Reshaping a minibinder for a Pseudoalteromonas chaperone domain protein

The starting design was a helical minibinder of 83 residues, set against an ASP external chaperone domain-containing protein from Pseudoalteromonas. All structures here were computed rather than measured, and the effect of each edit was inferred from how favorably the predicted interface was rated.

The target: MKSKLIPLLAMVGSLYAVQASAQTVHEATPVTSDSGVTVNVNGKDYVLVAAKSDKELVTGAALVDIKTDETIVLTGELVVELESLIDAQEFAQANQLNLIYVRGNRAIFQADANVALHTFKAQVARLNGVVNTQIGFNLEGLEAE

The starting design: SLAEELARKFRLSPESEAYLERIEKARREGDRKKVKKIIGGISEEQFEDMVNNFRRVVPGISEEEARKFAMRMINLAAIGENQ

Predicted starting complex, target first:
């Protein structure tokens, strides 16, 4: 059995609900989906709440872990592991990427505003010299001030 | 950016390096609960040490910017494949 959230918003204006409920109760089961779109981020499934498509997987999007109900928030960053001989600054220039930070072989690139991060990740992952690509998010309890 | 140049060109304190390595190891092992525990349990002393890395290199850096960069370094160490 699927867990469902009841859309309380839909019933706010229903001062006449008693009469309509009597009719509706005999006719229909609520069909409203309150789960949003399931997306896979970095190998784990989340719910992008109230979204209609994964195109809303953008900077600032909040995702809920299916198993734990914990929330993460996308930062708009990609964490990209590069082959050890590749200079991250040269890589960014060659591919017109916005380099934010480098540590060892891992580099952080910032997506443009409103870019679907799943799409951006896929585009970067195909570039020569990329070993691995992860979508960046704020961990619970470690929010920037 | 300044933050990018700092990240490329300076060395963290031994304490900060060890802290990040603990996170990175837990991440590589796929132990997401341990990653969250290490980060959520960070002591004020350890976080201040992380922040001080930037104070040493960039005189006059604002407290807010130094804290933001420290949080970014921790987040970078933690982000990885979820299994």
């Amino acid at each position: 059995m699927k867990s469902k959230l009841i859309p309380l918003l839909a019933m706010v204006g229903s001062l006449y609900a008693v009469q309509a409920s009597a009719q509706t109760v005999h006719e229909a089961t609520p069909v409203t989906s309150d789960s949003g779109v399931t997306v896979n981020v970095n190998g784990k499934d989340y719910v992008l709440v109230a979204a209609k498509s994964d195109k809303e997987l953008v900077t600032g999007a909040a995702l809920v872990d299916i198993k734990t109900d914990e929330t993460i928030v996308l930062t708009g960053e990609l964490v990209v592991e590069l082959e050890s001989l590749i200079d991250a600054q040269e890589f960014a220039q060659a591919n017109q990427l916005n380099l934010i930070y480098v540590r060892g072989n891992r580099a952080i690139f910032q997506a443009d505003a409103n870019v679907a991060l799943h799409t951006f990740k896929a585009q970067v992952a195909r570039l020569n010299g990329v070993v691995n690509t992860q979508i960046g998010f704020n961990l619970e309890g470690l929010e920037a001030e | 950016s300044l933050a990018e140049e700092l990240a490329r060109k300076f060395r963290l304190s031994p304490e900060s390096e060890a802290y990040l390595e603990r996170i990175e190891k837990a991440r590589r092992e796929g132990d997401r609960k341990k990653v969250k525990k290490i980060i959520g349990g960070i002591s004020e002393e350890q976080f201040e040490d992380m922040v001080n890395n930037f104070r040493r290199v960039v005189p006059g850096i604002s407290e807010e910017e130094a804290r933001k960069f420290a949080m970014r370094m921790i987040n970078l160490a933690a982000i990885g494949e979820n299994q």

The binder lay across the target's strands. Ala7 in its first helix and Met73 and Leu76 in its fifth gathered around the target's Tyr101. Leu76 also reached the target's Val79 and Ile108, and the backbones of binder Leu76 and Ile79 hydrogen bonded to target Arg106. From the second helix, Glu17 and Glu24 formed salt bridges with the target's Arg103, while Arg27 sat close to the like charge of Arg106. Each variant was built on the best design so far, the working design, and compared with it.

With Arg72Ile, predicted binding weakened sharply. The binder's Arg72, in the fifth helix, had only grazed the target's Glu77 and Ile100, and the variant could not be placed on the target with any confidence. Isoleucine is short, branched and uncharged, so a plausible inference is that this spot needed arginine's reach or its positive charge near Glu77.

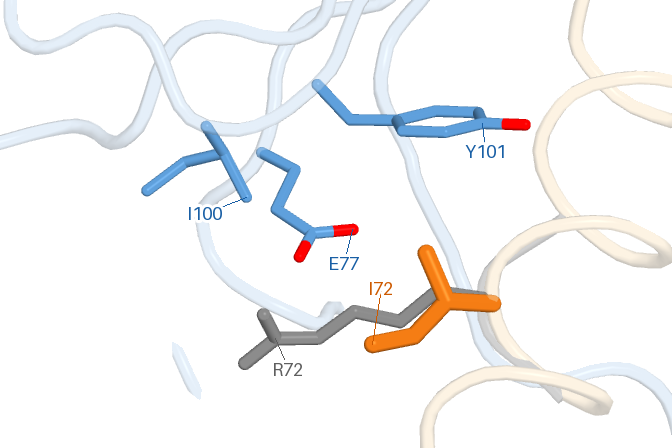
Arg72Ile is laid onto the earlier pose near Glu77, Ile100 and Tyr101, with the old side chain gray, the new one orange and the target's residues blue. The close-ups each come from a single predicted structure, whose polar contacts are dashed; the text goes by what most predictions agree on, which may be fewer bonds.

Binding was evaluated for Arg27Leu + Met71Trp + Asn75Ala, which hurt it badly in the prediction. The binder's Met71 had brushed the target's Leu142 and Glu143, and its Asn75 had brushed Glu77 and residues 137 to 139. Removing Arg27 might have eased repulsion with the target's Arg106, but the variant also added a bulky ring and lost a polar amide. No reliable pose remained to show which edit mattered.

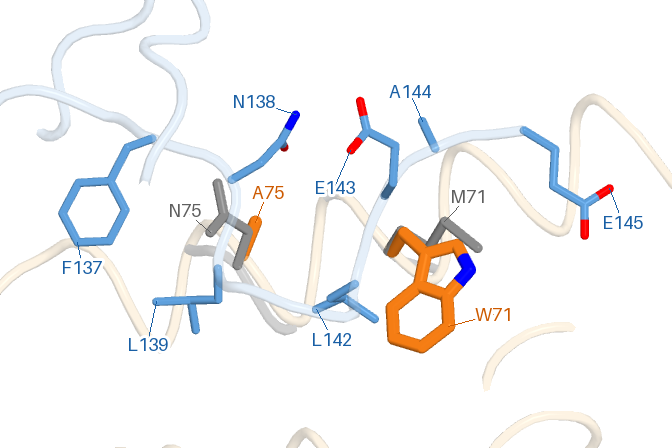
Met71Trp and Asn75Ala are laid onto the earlier pose beside the target's stretch from Phe137 to Glu145.

With Glu24Tyr + Ile39Met + Leu76Ile, the binder was predicted to grip the target far worse. Tyrosine could not supply the charge with which Glu24 had paired with the target's Arg103. The other edits reshaped hydrophobic side chains, one near the target's Leu139 and one at the heart of the interface. The lost salt bridge was a reasonable suspect, but the placement became uncertain and the edits could not be separated.

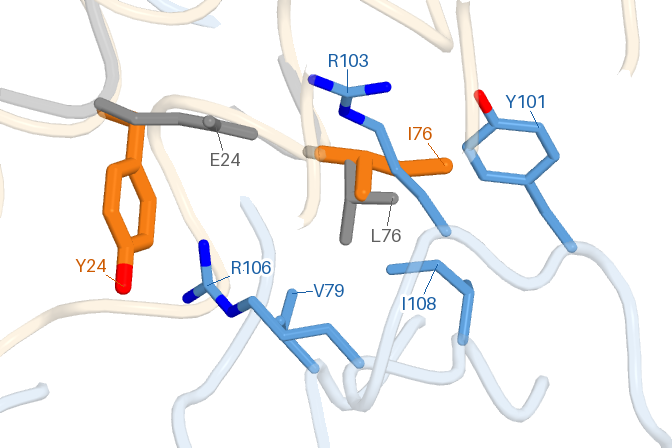
Leu76Ile and Glu24Tyr are laid onto the earlier pose among target Val79, Tyr101, Arg103, Arg106 and Ile108.

Modelled binding after Glu4Gln + Leu76Glu deteriorated severely, again leaving no trustworthy pose. The binder's Glu4 had rested against the target's Leu99, and glutamine kept its size. Glu76, however, put a carboxylate where leucine had met the target's Val79, Tyr101 and Ile108. Burying a charge among such groups is costly, which made this the likelier cause, although it was not tested alone.

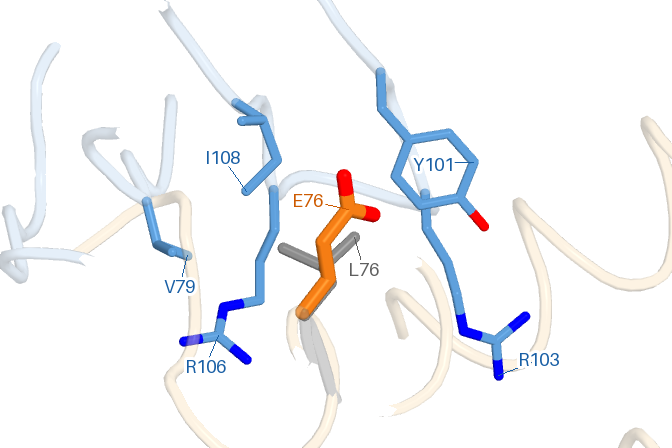
Leu76Glu is laid onto the earlier pose near target Val79, Tyr101, Arg106 and Ile108.

For predicted binding, Ala7Val was strongly beneficial. Like the alanine, valine lay against the target's Tyr101, and its two extra methyl groups probably gave a snugger fit in this pose. The binder shifted, bringing its Arg72 onto the target's Ile108 and giving up a backbone hydrogen bond from its Glu81 to the target's Gln134. This variant became the working design.

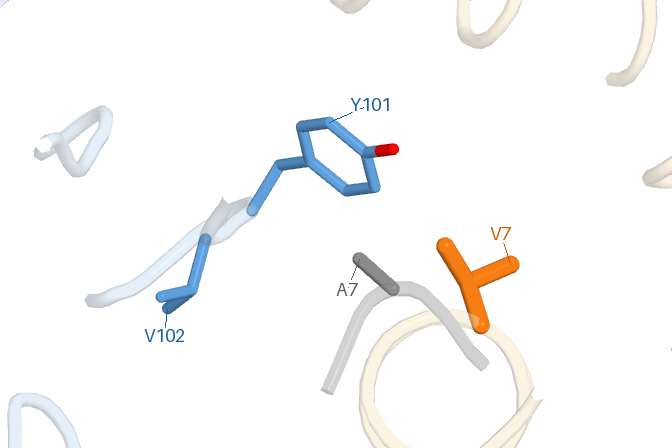
Ala7Val is shown beside target Tyr101 and Val102.

In the Leu6Tyr variant, computed recognition of the target was much poorer. Neither leucine nor tyrosine at this first-helix position made lasting contact with the target. The pose moved and the binder's Leu76 lost touch with the target's Ala107, but the contacts offered little explanation for so large a drop.

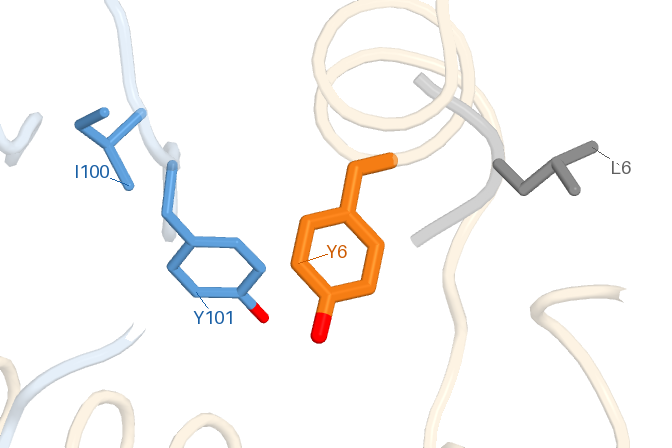
Leu6Tyr is shown near target Ile100 and Tyr101, with the old binder laid onto the new pose.

With Ile39Val + Leu76Ile + Glu81Asp, predicted binding improved. Val39, in the third helix, kept the contacts with the target's Leu139 and Leu142. Ile76 let go of the target's Val79 but held Tyr101, Val102, Arg103, Arg106, Ala107 and Ile108, along with the backbone hydrogen bond. In the binder's tail, Glu81 had only skimmed the target's Asn42 and Gln134, whereas the shorter Asp81 hydrogen bonded to Gln134. That bond may have helped, though the pose shifted and the credit belonged to the set. Isoleucine at 76, earlier part of a losing combination, was evidently acceptable here. All three edits were carried forward.

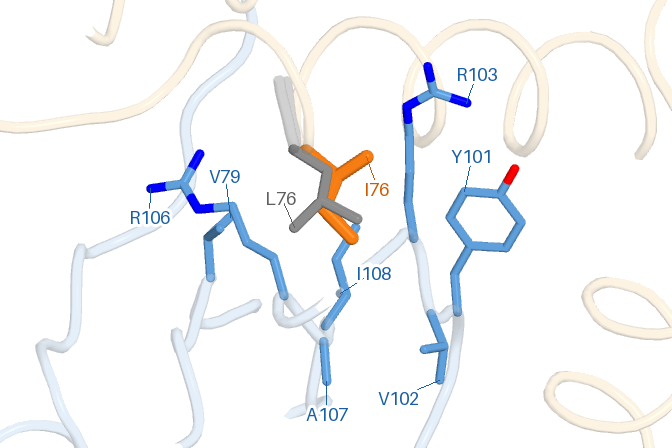
Leu76Ile is shown among target Val79, Tyr101, Val102, Arg103, Arg106, Ala107 and Ile108.

Binding was next evaluated for Gly41Pro + Arg72Pro + Ile76Met, which lowered it steeply in the model. The binder's Arg72 had by now formed a salt bridge with the target's Glu77 and leaned on Ile100 and Ile108. Proline lost the bridge and kept only glancing contact. Met76 retained isoleucine's partners, and Pro41 just reached the target's Ala144. Both prolines fell within helices, where they cannot donate a backbone hydrogen bond, so helix strain may have compounded the loss of arginine. New contacts from the binder's Gln83 did not compensate.

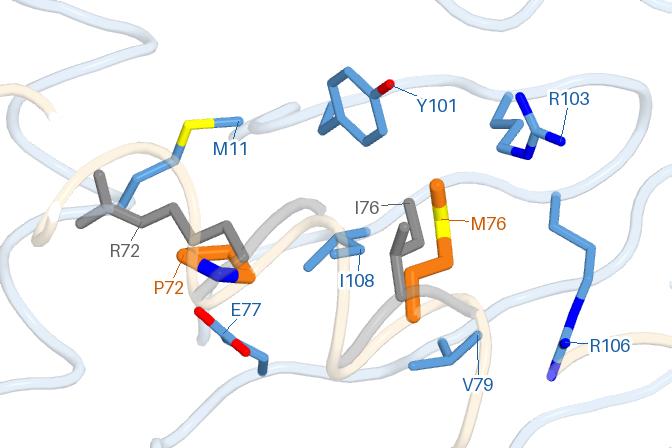
Ile76Met and Arg72Pro are shown near target Glu77, Tyr101, Arg106 and Ile108, with the old binder laid onto the new pose.

With Ser1Asn + Met73Val, the binder was expected to hold the target far less well. Its first residue stayed clear of the target, and Val73 still met the target's Tyr101. Yet the pose shifted, pulling binder Arg72 off Ile108 and binder Ile76 off Val102 and Arg103, while binder Asn75 gained contacts with the target's Asn138 and Leu139. Valine branches close to the backbone and may have sat awkwardly at this spot in the helix, though the pair was not separated.

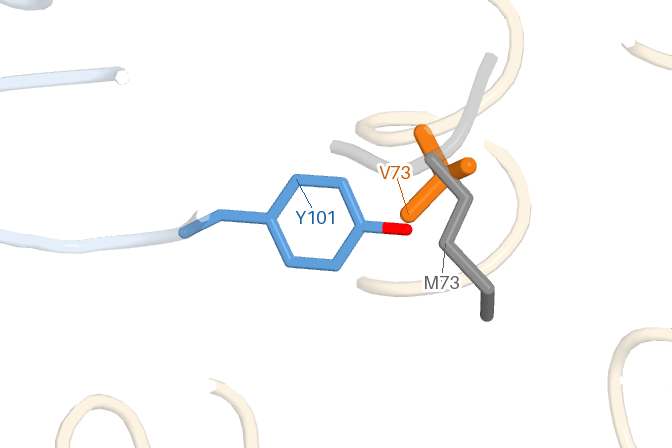
Met73Val is shown beside target Tyr101.

Predicted binding after Glu17Leu + Ala77Gln + Asn82Ser fell a long way, and the complex lost any dependable arrangement. Leucine removed the salt bridge from binder Glu17 to target Arg103. Glutamine added bulk at the edge of the target's Arg106. Serine shortened a tail residue that had lain against the target's Lys44 and hydrogen bonded to Tyr46 and the backbone of Asn42. Any of these could have contributed, but this was the second steep drop involving a partner of Arg103.

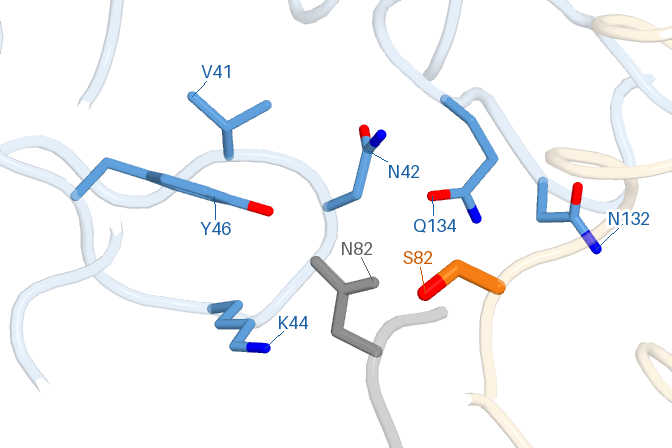
Asn82Ser is laid onto the earlier pose near target Asn42, Lys44 and Tyr46.

For modelled binding, Ala3Ser + Arg27Ser + Ile76Met was highly detrimental, with no credible pose. Serine put a hydroxyl where the binder's Ala3 had touched the target's nonpolar Ile100. The binder's Arg27 had rested against the target's Arg106 despite their like charges, so removing it took away contact as well as repulsion. Met76 brought a more flexible chain to the central site. The cause could not be pinned on one edit.

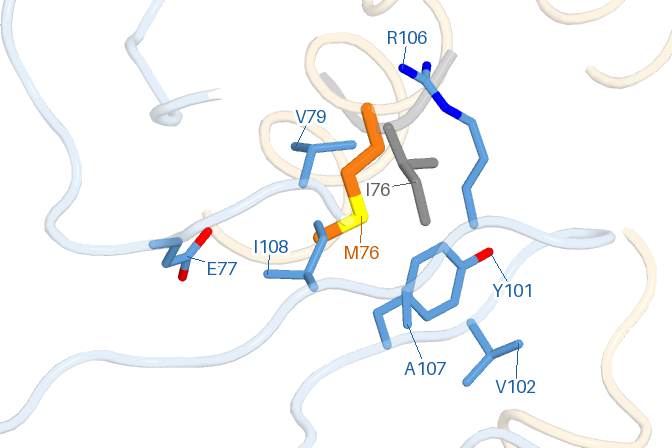
Ile76Met is laid onto the earlier pose among target Val79, Tyr101, Val102, Arg106, Ala107 and Ile108.

In the Arg72Met + Asp81Leu variant, predicted recognition was far poorer, and the binder found no settled placement. Methionine could mimic the greasy stem of Arg72 but not its salt bridge to the target's Glu77. Leucine could not make the hydrogen bond from Asp81 to the target's Gln134. Two polar links were thus traded for nonpolar groups, and either loss could have mattered.

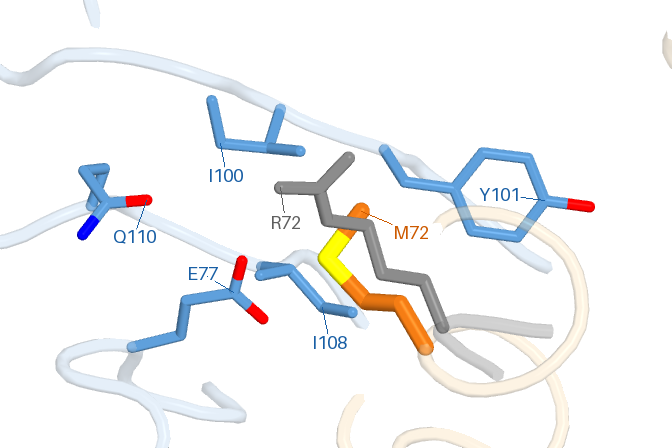
Arg72Met is laid onto the earlier pose near target Glu77, Ile100, Tyr101 and Ile108.

With Met73Ala + Asn82Glu, computed binding strengthened. Ala73 still touched the target's Tyr101, so a long side chain was not required there, and alanine suits a helix better than valine does. Glu82 gave up the hydrogen bond to the target's Tyr46, kept Asn42 and Lys44, and added contact with Leu15, including a hydrogen bond to its backbone. As the pose shifted, binder Glu4 gained the target's Ile100 and binder Arg8 gained Leu99 and Val102, while binder Val39 left Leu139 and binder Ile79 left Phe137. Either edit could have driven the gain, and both entered the working design.

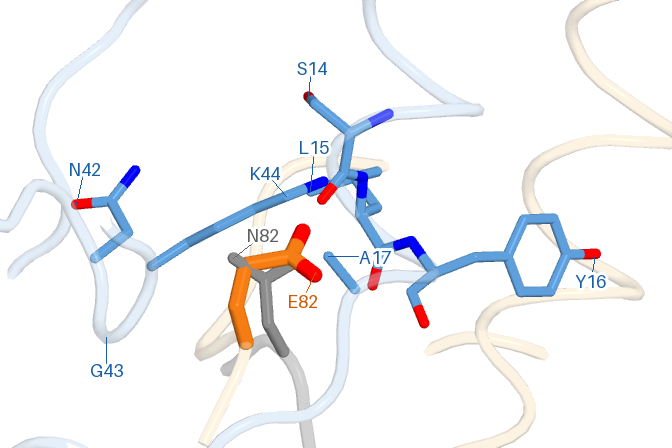
Asn82Glu is shown near target Leu15, Asn42 and Lys44, with the old binder laid onto the new pose.

Binding was evaluated for Val39Ile + Arg72Met, which damaged it greatly in the prediction and left the pose unresolved. The binder's Val39 now lay against the target's Leu8 and Val12, and isoleucine merely restored the starting residue. Arg72 had bridged to the target's Glu77 while lying along Ile100, Tyr101 and Ile108. Since every variant lacking this arginine had fared badly, its loss was the more probable cause.

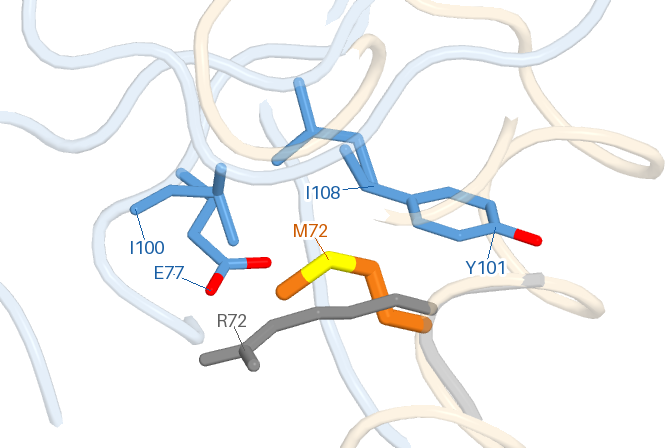
Arg72Met is laid onto the earlier pose beside target Glu77, Ile100, Tyr101 and Ile108.

With Val7Ala + Lys9Asn + Glu65Asn, the binder's predicted grip was about the same. Binder positions 9 and 65 had no persistent target contact before or after. In a shifted pose, Ala7 met the target's Val102 where valine had met Tyr101, and binder Val39 regained Leu139. Valine's earlier advantage apparently depended on its surroundings, perhaps mattering less once other edits were present. The working design kept Val7.

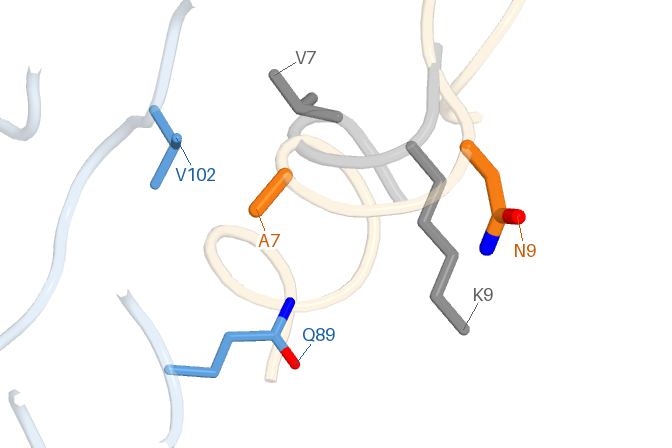
Val7Ala and Lys9Asn are shown with target Gln89 and Val102, with the old binder laid onto the new pose.

Modelled binding after Glu5Pro remained comparable. Neither residue engaged the target, but the first helix's contacts rearranged. Binder Val7 moved from the target's Tyr101 to Gln89 and Leu99, binder Phe10 took up Tyr101, and Glu4 and Arg8 each lost a contact. Proline is often tolerated near the start of a helix, which may explain why it cost little. It was not kept.

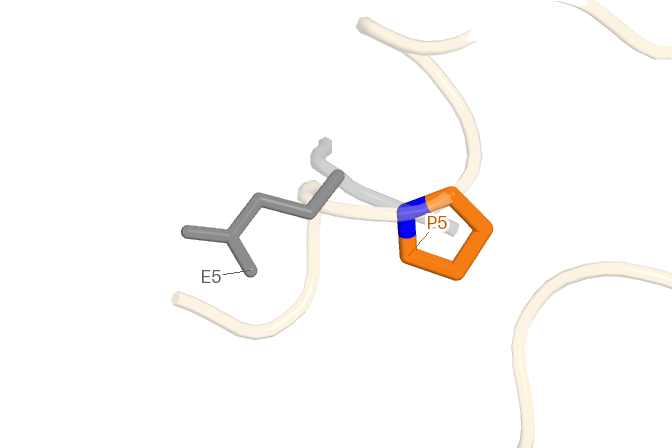
Glu5Pro is shown with the old binder laid onto the new pose and no target residue close enough to draw.

For predicted binding, Lys9Asn alone was neutral. Neither side chain held on to the target, and in the shifted pose binder Val39 gained the target's Leu139 while binder Arg8 lost Leu99. The charge at position 9 seemed dispensable, and the working design stayed as it was.

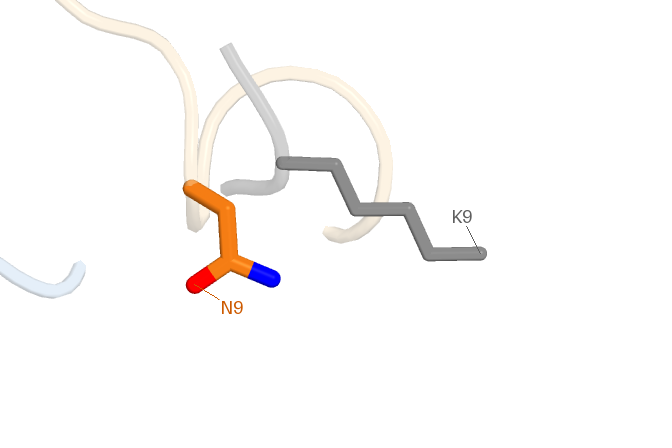
Lys9Asn is shown with no target residue close enough to draw.

When Leu6Tyr was tried on this working design, computed recognition was intact. Position 6 again had no stable contact with the target. The same edit had been very costly earlier, which suggested that its effect depended on the rest of the binder, perhaps on how easily the pose was disturbed. It offered no gain and was left out.

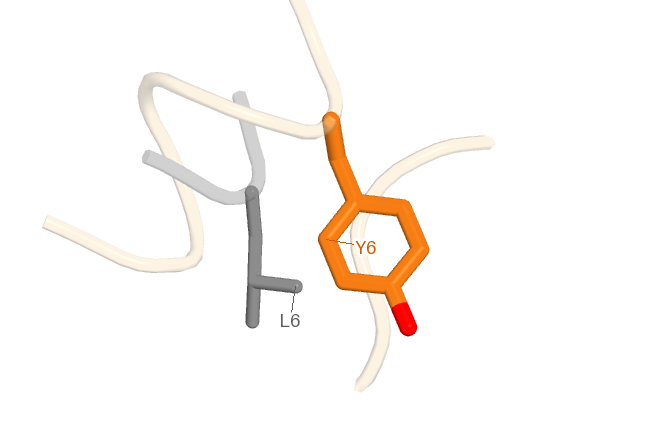
Leu6Tyr is shown with no target residue near enough to draw.

The best design overall carried Ala7Val + Ile39Val + Met73Ala + Leu76Ile + Glu81Asp + Asn82Glu. It was predicted to bind far better than the start, and its interface was modelled with confidence.

Its sequence: SLAEELVRKFRLSPESEAYLERIEKARREGDRKKVKKIVGGISEEQFEDMVNNFRRVVPGISEEEARKFAMRAINIAAIGDEQ

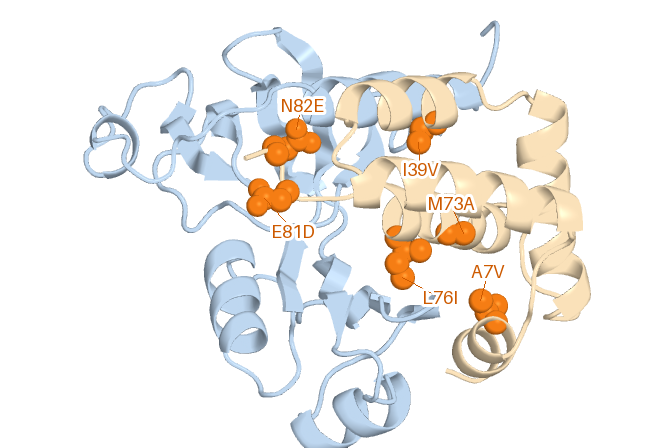
The whole final complex is shown with the target pale blue, the binder pale orange and the side chains that differ from the start as orange spheres.

What the predictions favored for this target was a close, largely nonpolar fit around its Tyr101, with polar links on either side. At binder position 76 they favored isoleucine or leucine, with the backbone hydrogen bonded to the target's Arg106. The binder's Val7, Phe54, Phe69 and Ala73 also surrounded Tyr101, though alanine could serve at 7 in the later setting. The clearest preference was for arginine at 72, whose stem could lie on the target's Ile100 and Ile108 while its charge met Glu77.

With less certainty, because these edits came in groups, the predictions favored keeping the binder's Glu17 and Glu24 opposite the target's Arg103, and an acidic tail with aspartate at 81 and glutamate at 82, the latter reaching the target's Leu15, Asn42 and Lys44. They argued against replacing Arg72, stripping out the salt bridges, placing glutamate or methionine at 76 or valine at 73, and putting proline deep within a helix. Removing Arg27 never came with a gain, despite its like-charged neighbor. Positions away from the target offered no predicted improvement, and an edit's effect on one version of the binder did not always hold on the next.